User: The target is an ABM domain-containing protein from Bacilli, and the binder is a nanobody of 123 residues. Here are the two chains.
Target sequence: MIRVDFLYKVKTSDLPQMMKKFEESIQAEFQSTPSNVKIEMAFYKENETTLISLNIYYNSEKDYELRTKFERSQQGWLNIWFKENDIFELVSQNVFFVQ
Starting nanobody: QVQLQESGGGLVQAGGSLRLSCTASGRTSSIFDMGWFRQAPGKEREFVATVTRSGAITDYADSVKGRFTISRDNAKNTVYLQMNSLKPEDTAVYYCAAQRFYGRSLRDNVDYWGQGTQVTVSS

Predicted starting complex, target first:
Amino acid sequence: MIRVDFLYKVKTSDLPQMMKKFEESIQAEFQSTPSNVKIEMAFYKENETTLISLNIYYNSEKDYELRTKFERSQQGWLNIWFKENDIFELVSQNVFFVQ
Amino acid sequence: QVQLQESGGGLVQAGGSLRLSCTASGRTSSIFDMGWFRQAPGKEREFVATVTRSGAITDYADSVKGRFTISRDNAKNTVYLQMNSLKPEDTAVYYCAAQRFYGRSLRDNVDYWGQGTQVTVSS
Repeated sequence: MIRVDFLYKVKTSDLPQMMKKFEESIQAEFQSTPSNVKIEMAFYKENETTLISLNIYYNSEKDYELRTKFERSQQGWLNIWFKENDIFELVSQNVFFVQ
Repeated sequence: QVQLQESGGGLVQAGGSLRLSCTASGRTSSIFDMGWFRQAPGKEREFVATVTRSGAITDYADSVKGRFTISRDNAKNTVYLQMNSLKPEDTAVYYCAAQRFYGRSLRDNVDYWGQGTQVTVSS
């Protein structure tokens, strides 16, 4: 089992638009097998900026890679996450092996 | 900071084989996809092959499919390109490439480049 940790940074004023991206990402057209096991999201909110911690569990790194390839094959996914000069910064992404 | 170092380039006759290696050093835990690009004299750098961090998913340029094989040994932080049935048009400087942040694909987003290694295929 692995956990993929994403740390995002957005302007606090853009948080509603960022939350809309996450909402759109869970639509049925982006779901596939192998699926993720669990998703956890947490926030650290300041005056100007908000950090968003997103942790996604997969049974294996291969499952994560297959799921990600499926998502990126779709123009709708690219329109949500791969716009030039978008509202967020992906500060870090790390893969952890869960004991 | 990640550094990529290629090795294994050289001169080989057409129909021959060569194996390139690329070793990553530094914060290698942040590396996801690794791969190879090449640049022939007077041409733009072009994609050759990519492999995911687990090694499970590979992709190749059409011009090298069936002749080249990419593989990865994470214990050694090394990616390999096995080049078989080499042709004069494979002559180029070959660059190791790596992606740190999750992008569309290695073809579209390279975060780290190696210095390159020369491969020359004679007729």
What does the binding site look like?

Expert: It centers on a target helix whose exposed face is rich in charge: Glu61, Lys62, Glu65, Lys69 and Arg72, with Leu66 and Thr68 among them. Beside it lie Gln93 and Val95 on a strand, and Phe82 in a loop. The nanobody reaches this surface with all three CDRs. Its Phe32 in CDR1 rests on Gln93 and Val95, CDR2 runs along the helix, and CDR3 covers Thr68, Arg72 and Phe82. Residues are numbered sequentially along each chain, not by an antibody scheme. Every structure here is computed, and the verdicts on binding come from scoring those models, not from measurement.

User: The starting nanobody is the current lead, then. What consequence does p.Arg53Gln, in CDR2, have for its binding to the target?

Expert: Binding is predicted to become weaker, so the current lead stays. Arg53 forms a salt bridge with the target's Glu61 and lies against it, while its backbone hydrogen-bonds to Glu65. With Gln53, the model doesn't settle on a reliable placement. Glutamine is polar but uncharged, so losing the salt bridge is a likely reason.

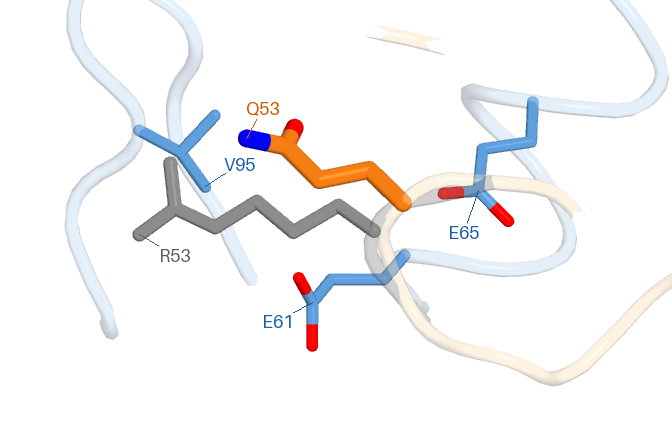
Close-up of p.Arg53Gln, with the old side chain in gray, the new one in orange and the target's Glu61, Glu65 and Val95 in blue. Only one of the repeated predictions is pictured each time, with dashes for its possible hydrogen bonds; the text follows the consensus of the predictions, so the two can differ.

User: Now two changes in CDR3 together. Sort p.Gln99Val + p.Arg104Gly into one of three bins: stronger binder, weaker binder, or no change.

Expert: Weaker binder, by prediction, and neither change is kept. Gln99 has no steady contact with the target. Arg104 has more to lose: its side chain lies against the target's Phe82, and its backbone hydrogen-bonds to Arg72. The new interface can't be read with confidence. Glycine has no side chain to cover Phe82, which may contribute, but the pair can't be separated.

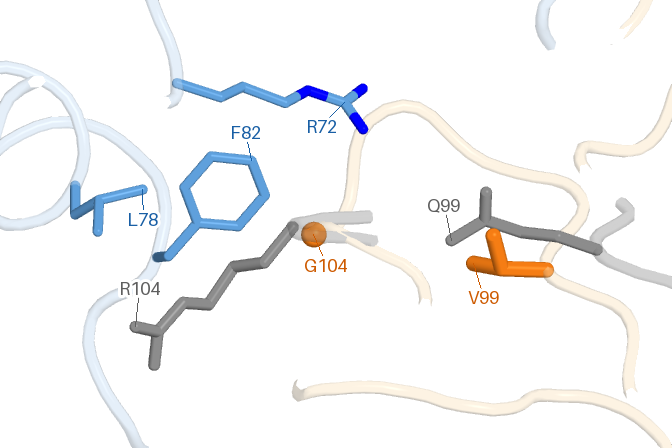
Close-up of p.Gln99Val and p.Arg104Gly, with the target's Arg72, Leu78 and Phe82.

User: Does p.Arg53Lys + p.Arg104Asp, one change in CDR2 and one in CDR3, help or hurt?

Expert: It hurts, according to the prediction, and the current lead is still the starting nanobody. Lys53 keeps the positive charge that Arg53 offers to the target's Glu61. Asp104 reverses the charge of a residue that sits by Phe82 and Arg72. No dependable pose emerges, so the new contacts are unknown. The shorter Asp104 may cover Phe82 less well, but the loss can't be assigned to either change.

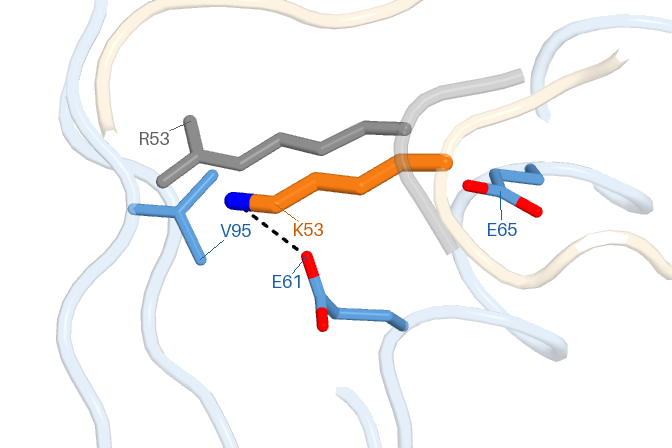
Close-up of p.Arg53Lys, with the target's Glu61, Glu65 and Val95.

User: What happens to affinity for the target when p.Thr52Tyr + p.Tyr102Asn is introduced into the binder? That is one position in CDR2 and one in CDR3.

Expert: Predicted affinity rises by a large margin, and this design becomes the current lead. Thr52 touches only the target's Glu65, with a hydrogen bond. Tyr52 spreads over Glu65, Thr68 and Lys69 and hydrogen-bonds to Arg72. At 102, the tyrosine lies on Thr68 and Gln93. Asn102 instead hydrogen-bonds to Tyr64, Thr68 and Arg72, and its backbone to Gln93. Elsewhere, the binder's Asp33 gains a salt bridge with Arg72. A larger aromatic at 52 and a compact polar group at 102 plausibly suit this mixed surface, though the two arrive together and can't be credited separately.

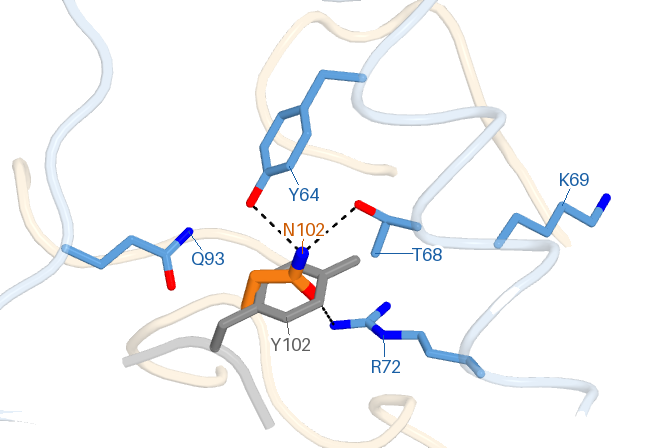
Close-up of p.Tyr102Asn, with the target's Tyr64, Thr68, Lys69, Arg72 and Gln93.

User: I'm planning to introduce p.Ser54Asp in CDR2 of that lead. What happens to binding?

Expert: Binding is expected to decrease, and by a lot, so Ser54 stays. This serine lies against the target's Glu61 and hydrogen-bonds to Glu65 through both its side chain and its backbone. The Asp54 version gives no trustworthy pose. A negative charge placed beside two glutamates is probably repelled.

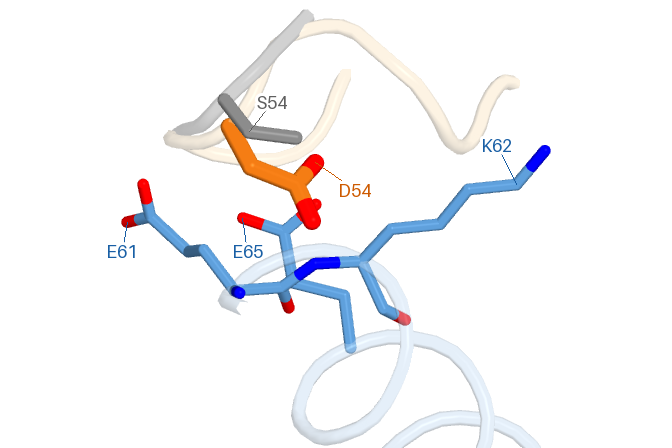
Close-up of p.Ser54Asp, the variant laid onto the earlier design's pose, with the target's Glu61, Lys62 and Glu65.

User: What consequence does p.Tyr52Phe + p.Arg53Tyr, at neighboring CDR2 positions, have for binding?

Expert: Binding becomes weaker in the prediction, and the current lead is unchanged. Tyr52 is the residue that covers Glu65, Thr68 and Lys69 and hydrogen-bonds to Arg72, while Arg53 now contributes a backbone hydrogen bond to Glu65. In the new model the nanobody sits elsewhere on the target: Phe52 lies on Glu23 and Ile26, and Tyr53 on Leu15, Pro16 and Met19. Phenylalanine lacks the hydroxyl that lets tyrosine hydrogen-bond, which may loosen the original placement, but Tyr53 could be equally responsible.

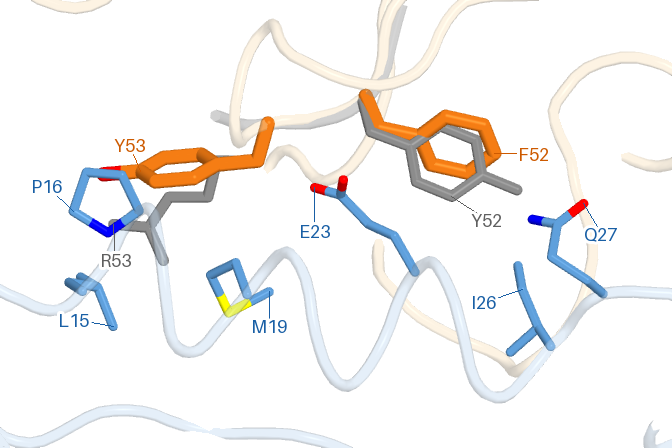
Close-up of p.Tyr52Phe and p.Arg53Tyr, the old binder laid onto the new pose, with the target's Leu15, Pro16, Met19, Glu23, Ile26 and Gln27.

User: Take position 52 alone. Sort p.Tyr52His into a bin: stronger binder, weaker binder, or no change.

Expert: Weaker binder, with a large predicted drop, so Tyr52 remains. What is at stake is its broad contact with the target's Glu65, Thr68 and Lys69, plus the hydrogen bond to Arg72. With His52 the interface is no longer modelled confidently. Histidine is aromatic too, but smaller and more polar, so it probably covers less of this surface. Here the change stands alone, so the loss belongs to position 52.

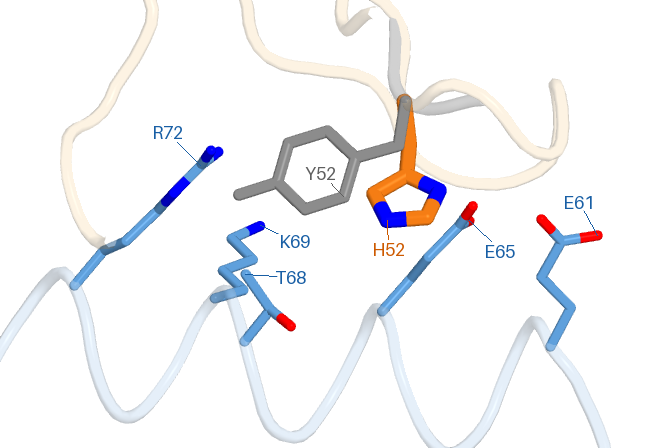
Close-up of p.Tyr52His, the variant laid onto the earlier design's pose, with the target's Glu61, Glu65, Thr68, Lys69 and Arg72.

User: Does p.Tyr52Gln + p.Ser54Lys, both in CDR2, help or hurt?

Expert: It hurts badly in the prediction, and neither change is carried forward. Gln52 replaces the aromatic ring over Glu65, Thr68 and Lys69, and Lys54 replaces the serine that contacts Glu61 and Glu65. The resulting pose is too uncertain to interpret. Lysine's charge is opposite to that of the two glutamates, yet this doesn't rescue the design. Losing the ring at 52 is a plausible cause, but the share due to Lys54 is unknown.

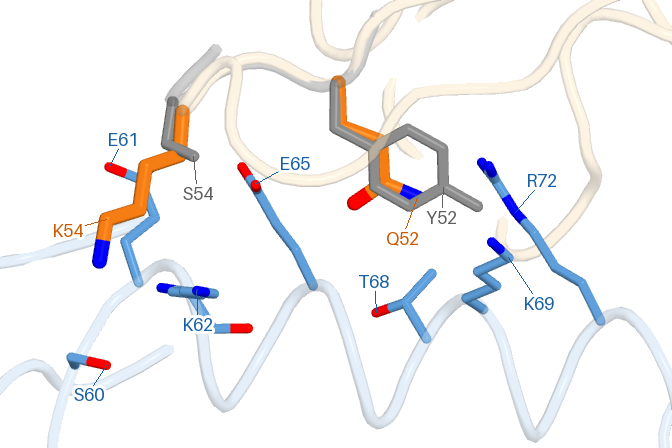
Close-up of p.Tyr52Gln and p.Ser54Lys, the variant laid onto the earlier design's pose, with the target's Ser60, Glu61, Lys62, Glu65, Thr68, Lys69 and Arg72.

User: What happens to affinity for the target when p.Ser54Leu is introduced into the current lead?

Expert: Affinity rises strongly, as predicted, and the design with Leu54 becomes the current lead. Ser54 touches Glu61 and hydrogen-bonds to Glu65. Leu54 gives up the side-chain hydrogen bond but keeps the one from its backbone, and it now lies against Glu61, Tyr64, Glu65 and Val95. A larger nonpolar side chain probably gains more from Tyr64 and Val95 than serine's hydroxyl gains from Glu65. Nearby, the binder's Tyr52 also comes to rest on Arg72.

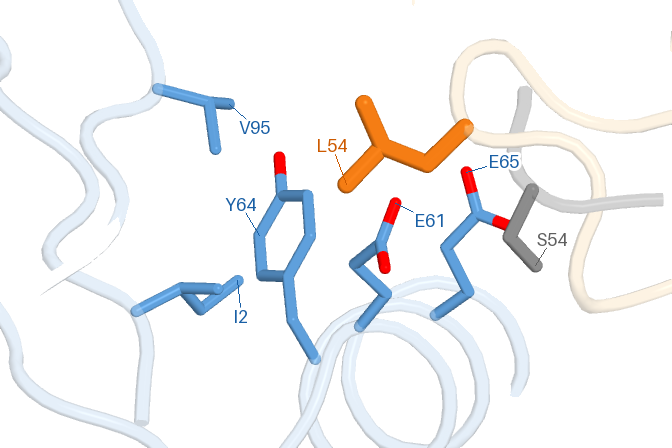
Close-up of p.Ser54Leu, with the target's Ile2, Glu61, Tyr64, Glu65 and Val95.

User: I'm planning to introduce p.Leu54Arg at that same position. What happens to binding?

Expert: Binding decreases greatly in the prediction, so Leu54 is kept. Leu54 lies among Glu61, Tyr64, Glu65 and Val95. In the Arg54 model the nanobody moves to a different part of the target, where the arginine forms a salt bridge with Glu24 and a hydrogen bond to Gln27. A long charged side chain is likely a poor substitute for leucine beside Tyr64 and Val95, and its new salt bridge doesn't make up the difference.

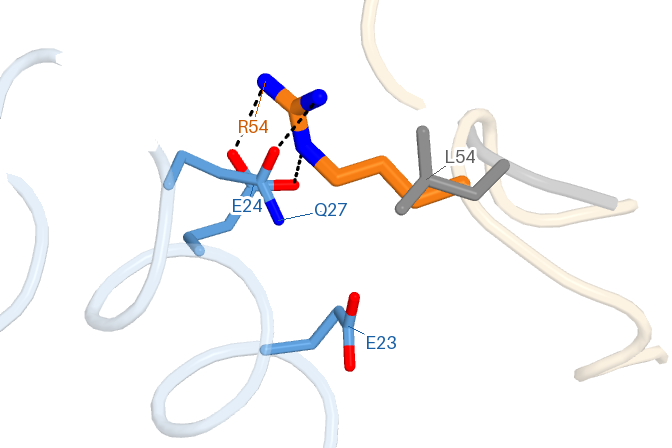
Close-up of p.Leu54Arg, the old binder laid onto the new pose, with the target's Glu23, Glu24 and Gln27.

User: Moving to CDR1, what consequence does p.Asp33Trp have for binding to the target?

Expert: Binding becomes much weaker, the prediction says, and Asp33 stays in the current lead. Asp33 makes a salt bridge with the target's Arg72. Trp33 can't, because it is neutral, and it is also far bulkier. The model offers no reliable view of where it goes, but the lost charge pairing is a likely part of the cost.

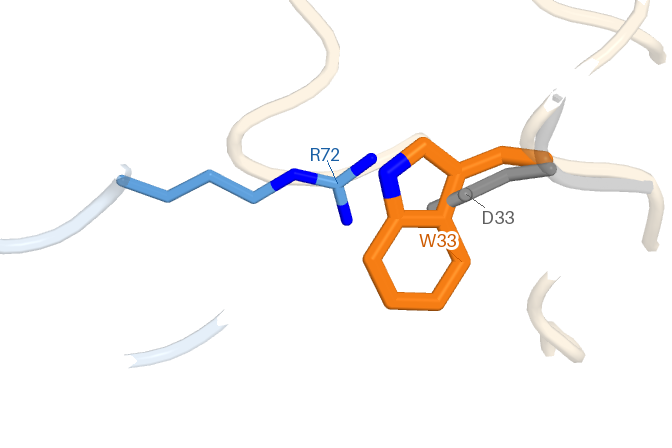
Close-up of p.Asp33Trp, the variant laid onto the earlier design's pose, with the target's Arg72.

User: Back to CDR2 and a change already seen in the starting nanobody. In the current lead, which bin does p.Arg53Gln fall into: stronger binder, weaker binder, or no change?

Expert: Stronger binder, by a clear predicted margin, and Gln53 joins the current lead. Its surroundings differ from before: Arg53 no longer has its salt bridge with Glu61. Its side chain hydrogen-bonds to the backbone of the target's Gln93, and its own backbone to Glu65. Gln53 keeps the backbone bond and hydrogen-bonds to Gln93. With no salt bridge left to lose, a neutral polar side chain may simply fit better here.

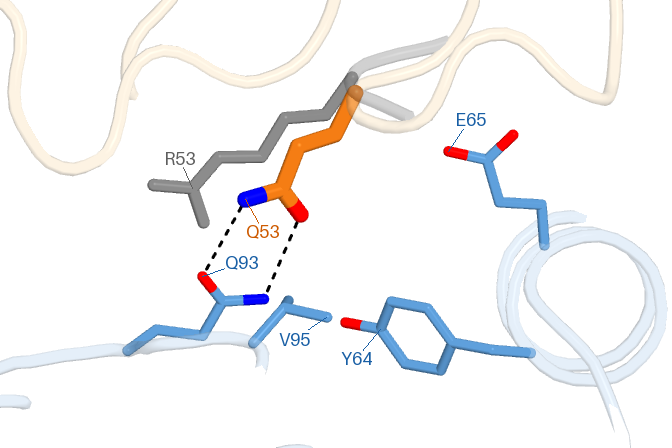
Close-up of p.Arg53Gln in the later design, with the target's Tyr64, Glu65, Gln93 and Val95.

User: Does p.Gly55Leu, also in CDR2, help or hurt?

Expert: It hurts, with a large predicted loss, so Gly55 remains. The glycine makes only slight contact with the target's Glu65, so little direct binding is given up. Leu55 yields no confident placement. The likely problem is bulk, since glycine has no side chain and leucine must find room for one.

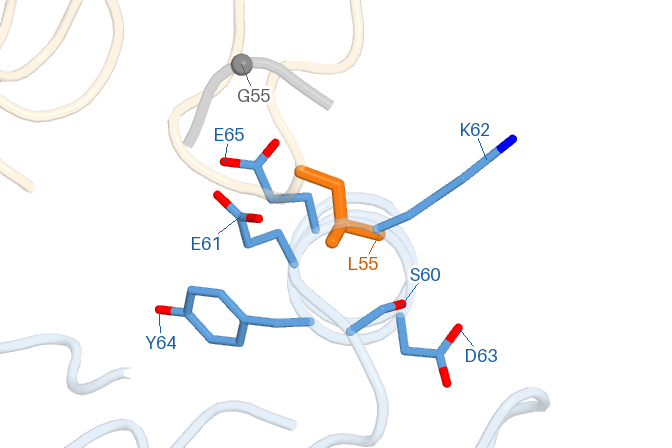
Close-up of p.Gly55Leu, the variant laid onto the earlier design's pose, with the target's Ser60, Glu61, Lys62, Asp63, Tyr64 and Glu65.

User: What happens to affinity for the target when p.Ala56Leu is introduced, one position further along?

Expert: Affinity is predicted to fall, and Ala56 is retained. Ala56 touches the target's Lys62, and its backbone hydrogen-bonds to Glu65. Leu56 keeps both and adds contact with Glu61 and Glu65, while the binder's Gln53 gains a hydrogen bond to Tyr64. The contacts therefore don't explain the decline. They do show that more contact need not mean a better prediction.

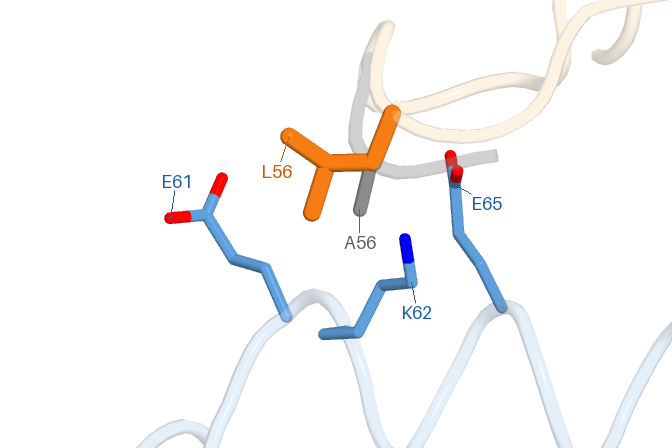
Close-up of p.Ala56Leu, with the target's Glu61, Lys62 and Glu65.

User: I'm planning to introduce p.Gln53Asn + p.Gly103Tyr, spanning CDR2 and CDR3. What happens to binding?

Expert: Binding should decrease markedly, on the prediction, and the current lead keeps Gln53 and Gly103. Asn53 retains the backbone hydrogen bond to Glu65 but loses the side chain's bond to Gln93, perhaps because asparagine is shorter. Gly103 sits lightly near Arg72, Leu78 and Phe82. Tyr103 lies against Phe82, while the binder's Phe101 loses its own contact there. Which change costs more is unclear.

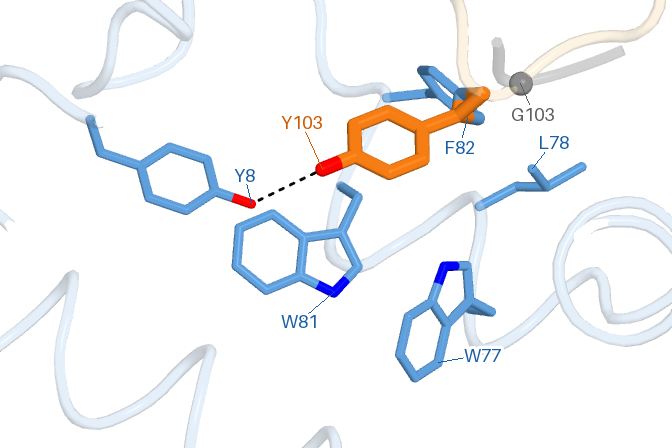
Close-up of p.Gly103Tyr, with the target's Tyr8, Trp77, Leu78, Trp81 and Phe82.

User: What consequence does p.Gly55Asn + p.Ile57Asp, both in CDR2, have for binding?

Expert: Binding becomes far weaker in the prediction, and neither change is adopted. Gly55 only grazes Glu65, whereas Ile57 lies on Glu65 and Leu66 and adds a backbone hydrogen bond to Glu65. The changed loop can't be placed with confidence. Asp57 swaps a nonpolar side chain for a negative one near Glu65, which is probably unfavorable, but Asn55 may also contribute.

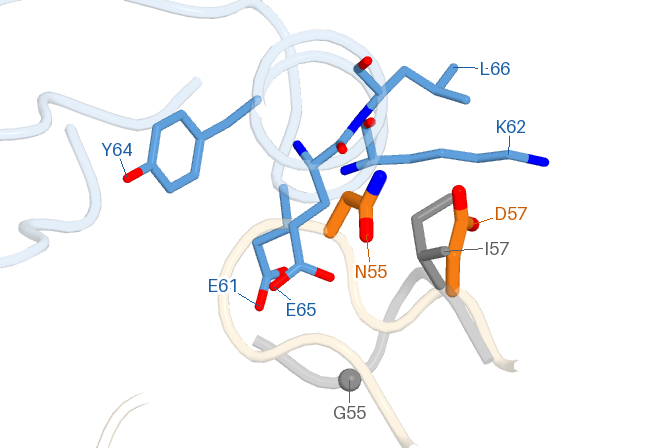
Close-up of p.Gly55Asn and p.Ile57Asp, the variant laid onto the earlier design's pose, with the target's Glu61, Lys62, Tyr64, Glu65 and Leu66.

User: Which design is the best overall, and what does it contain?

Expert: It is the current lead, which carries p.Thr52Tyr + p.Arg53Gln + p.Ser54Leu + p.Tyr102Asn and is predicted to bind far more strongly than the starting nanobody. Whether it really binds is unknown.
Best design: QVQLQESGGGLVQAGGSLRLSCTASGRTSSIFDMGWFRQAPGKEREFVATVYQLGAITDYADSVKGRFTISRDNAKNTVYLQMNSLKPEDTAVYYCAAQRFNGRSLRDNVDYWGQGTQVTVSS

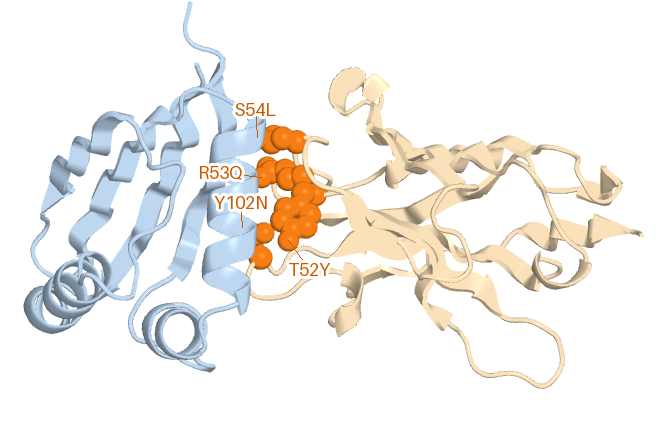
The whole complex, with the target in pale blue, the binder in pale orange and the side chains that differ from the start as orange spheres.

User: So what does this target want from a binder?

Expert: The predictions favor a CDR2 that lies along the helix with a different job for each residue. Position 52 wants a tyrosine, broad enough to cover Glu65, Thr68 and Lys69 and able to hydrogen-bond to Arg72; histidine alone fails there, and phenylalanine and glutamine fail in company. Position 54 wants a nonpolar leucine against Tyr64 and Val95. Aspartate and arginine each do badly there, and lysine fares no better in its one pairing. Position 53 depends on its surroundings: arginine is favored in the starting nanobody, glutamine once the neighbors have changed.

The predictions also favor keeping Gly55 and Ala56 small, and keeping Ile57 nonpolar, though aspartate at 57 is tried only alongside a change at 55. In CDR1, an acidic Asp33 is favored to pair with Arg72. In CDR3, Asn102 is promising for its hydrogen bonds to Arg72, but it arrives together with Tyr52, so its own share is unproven. The evidence for keeping Gly103 and Arg104 is weaker still, because both are changed only in pairs. What to avoid, then, is charge at 54, bulk at 55 and 56, and the loss of the negative charge at 33.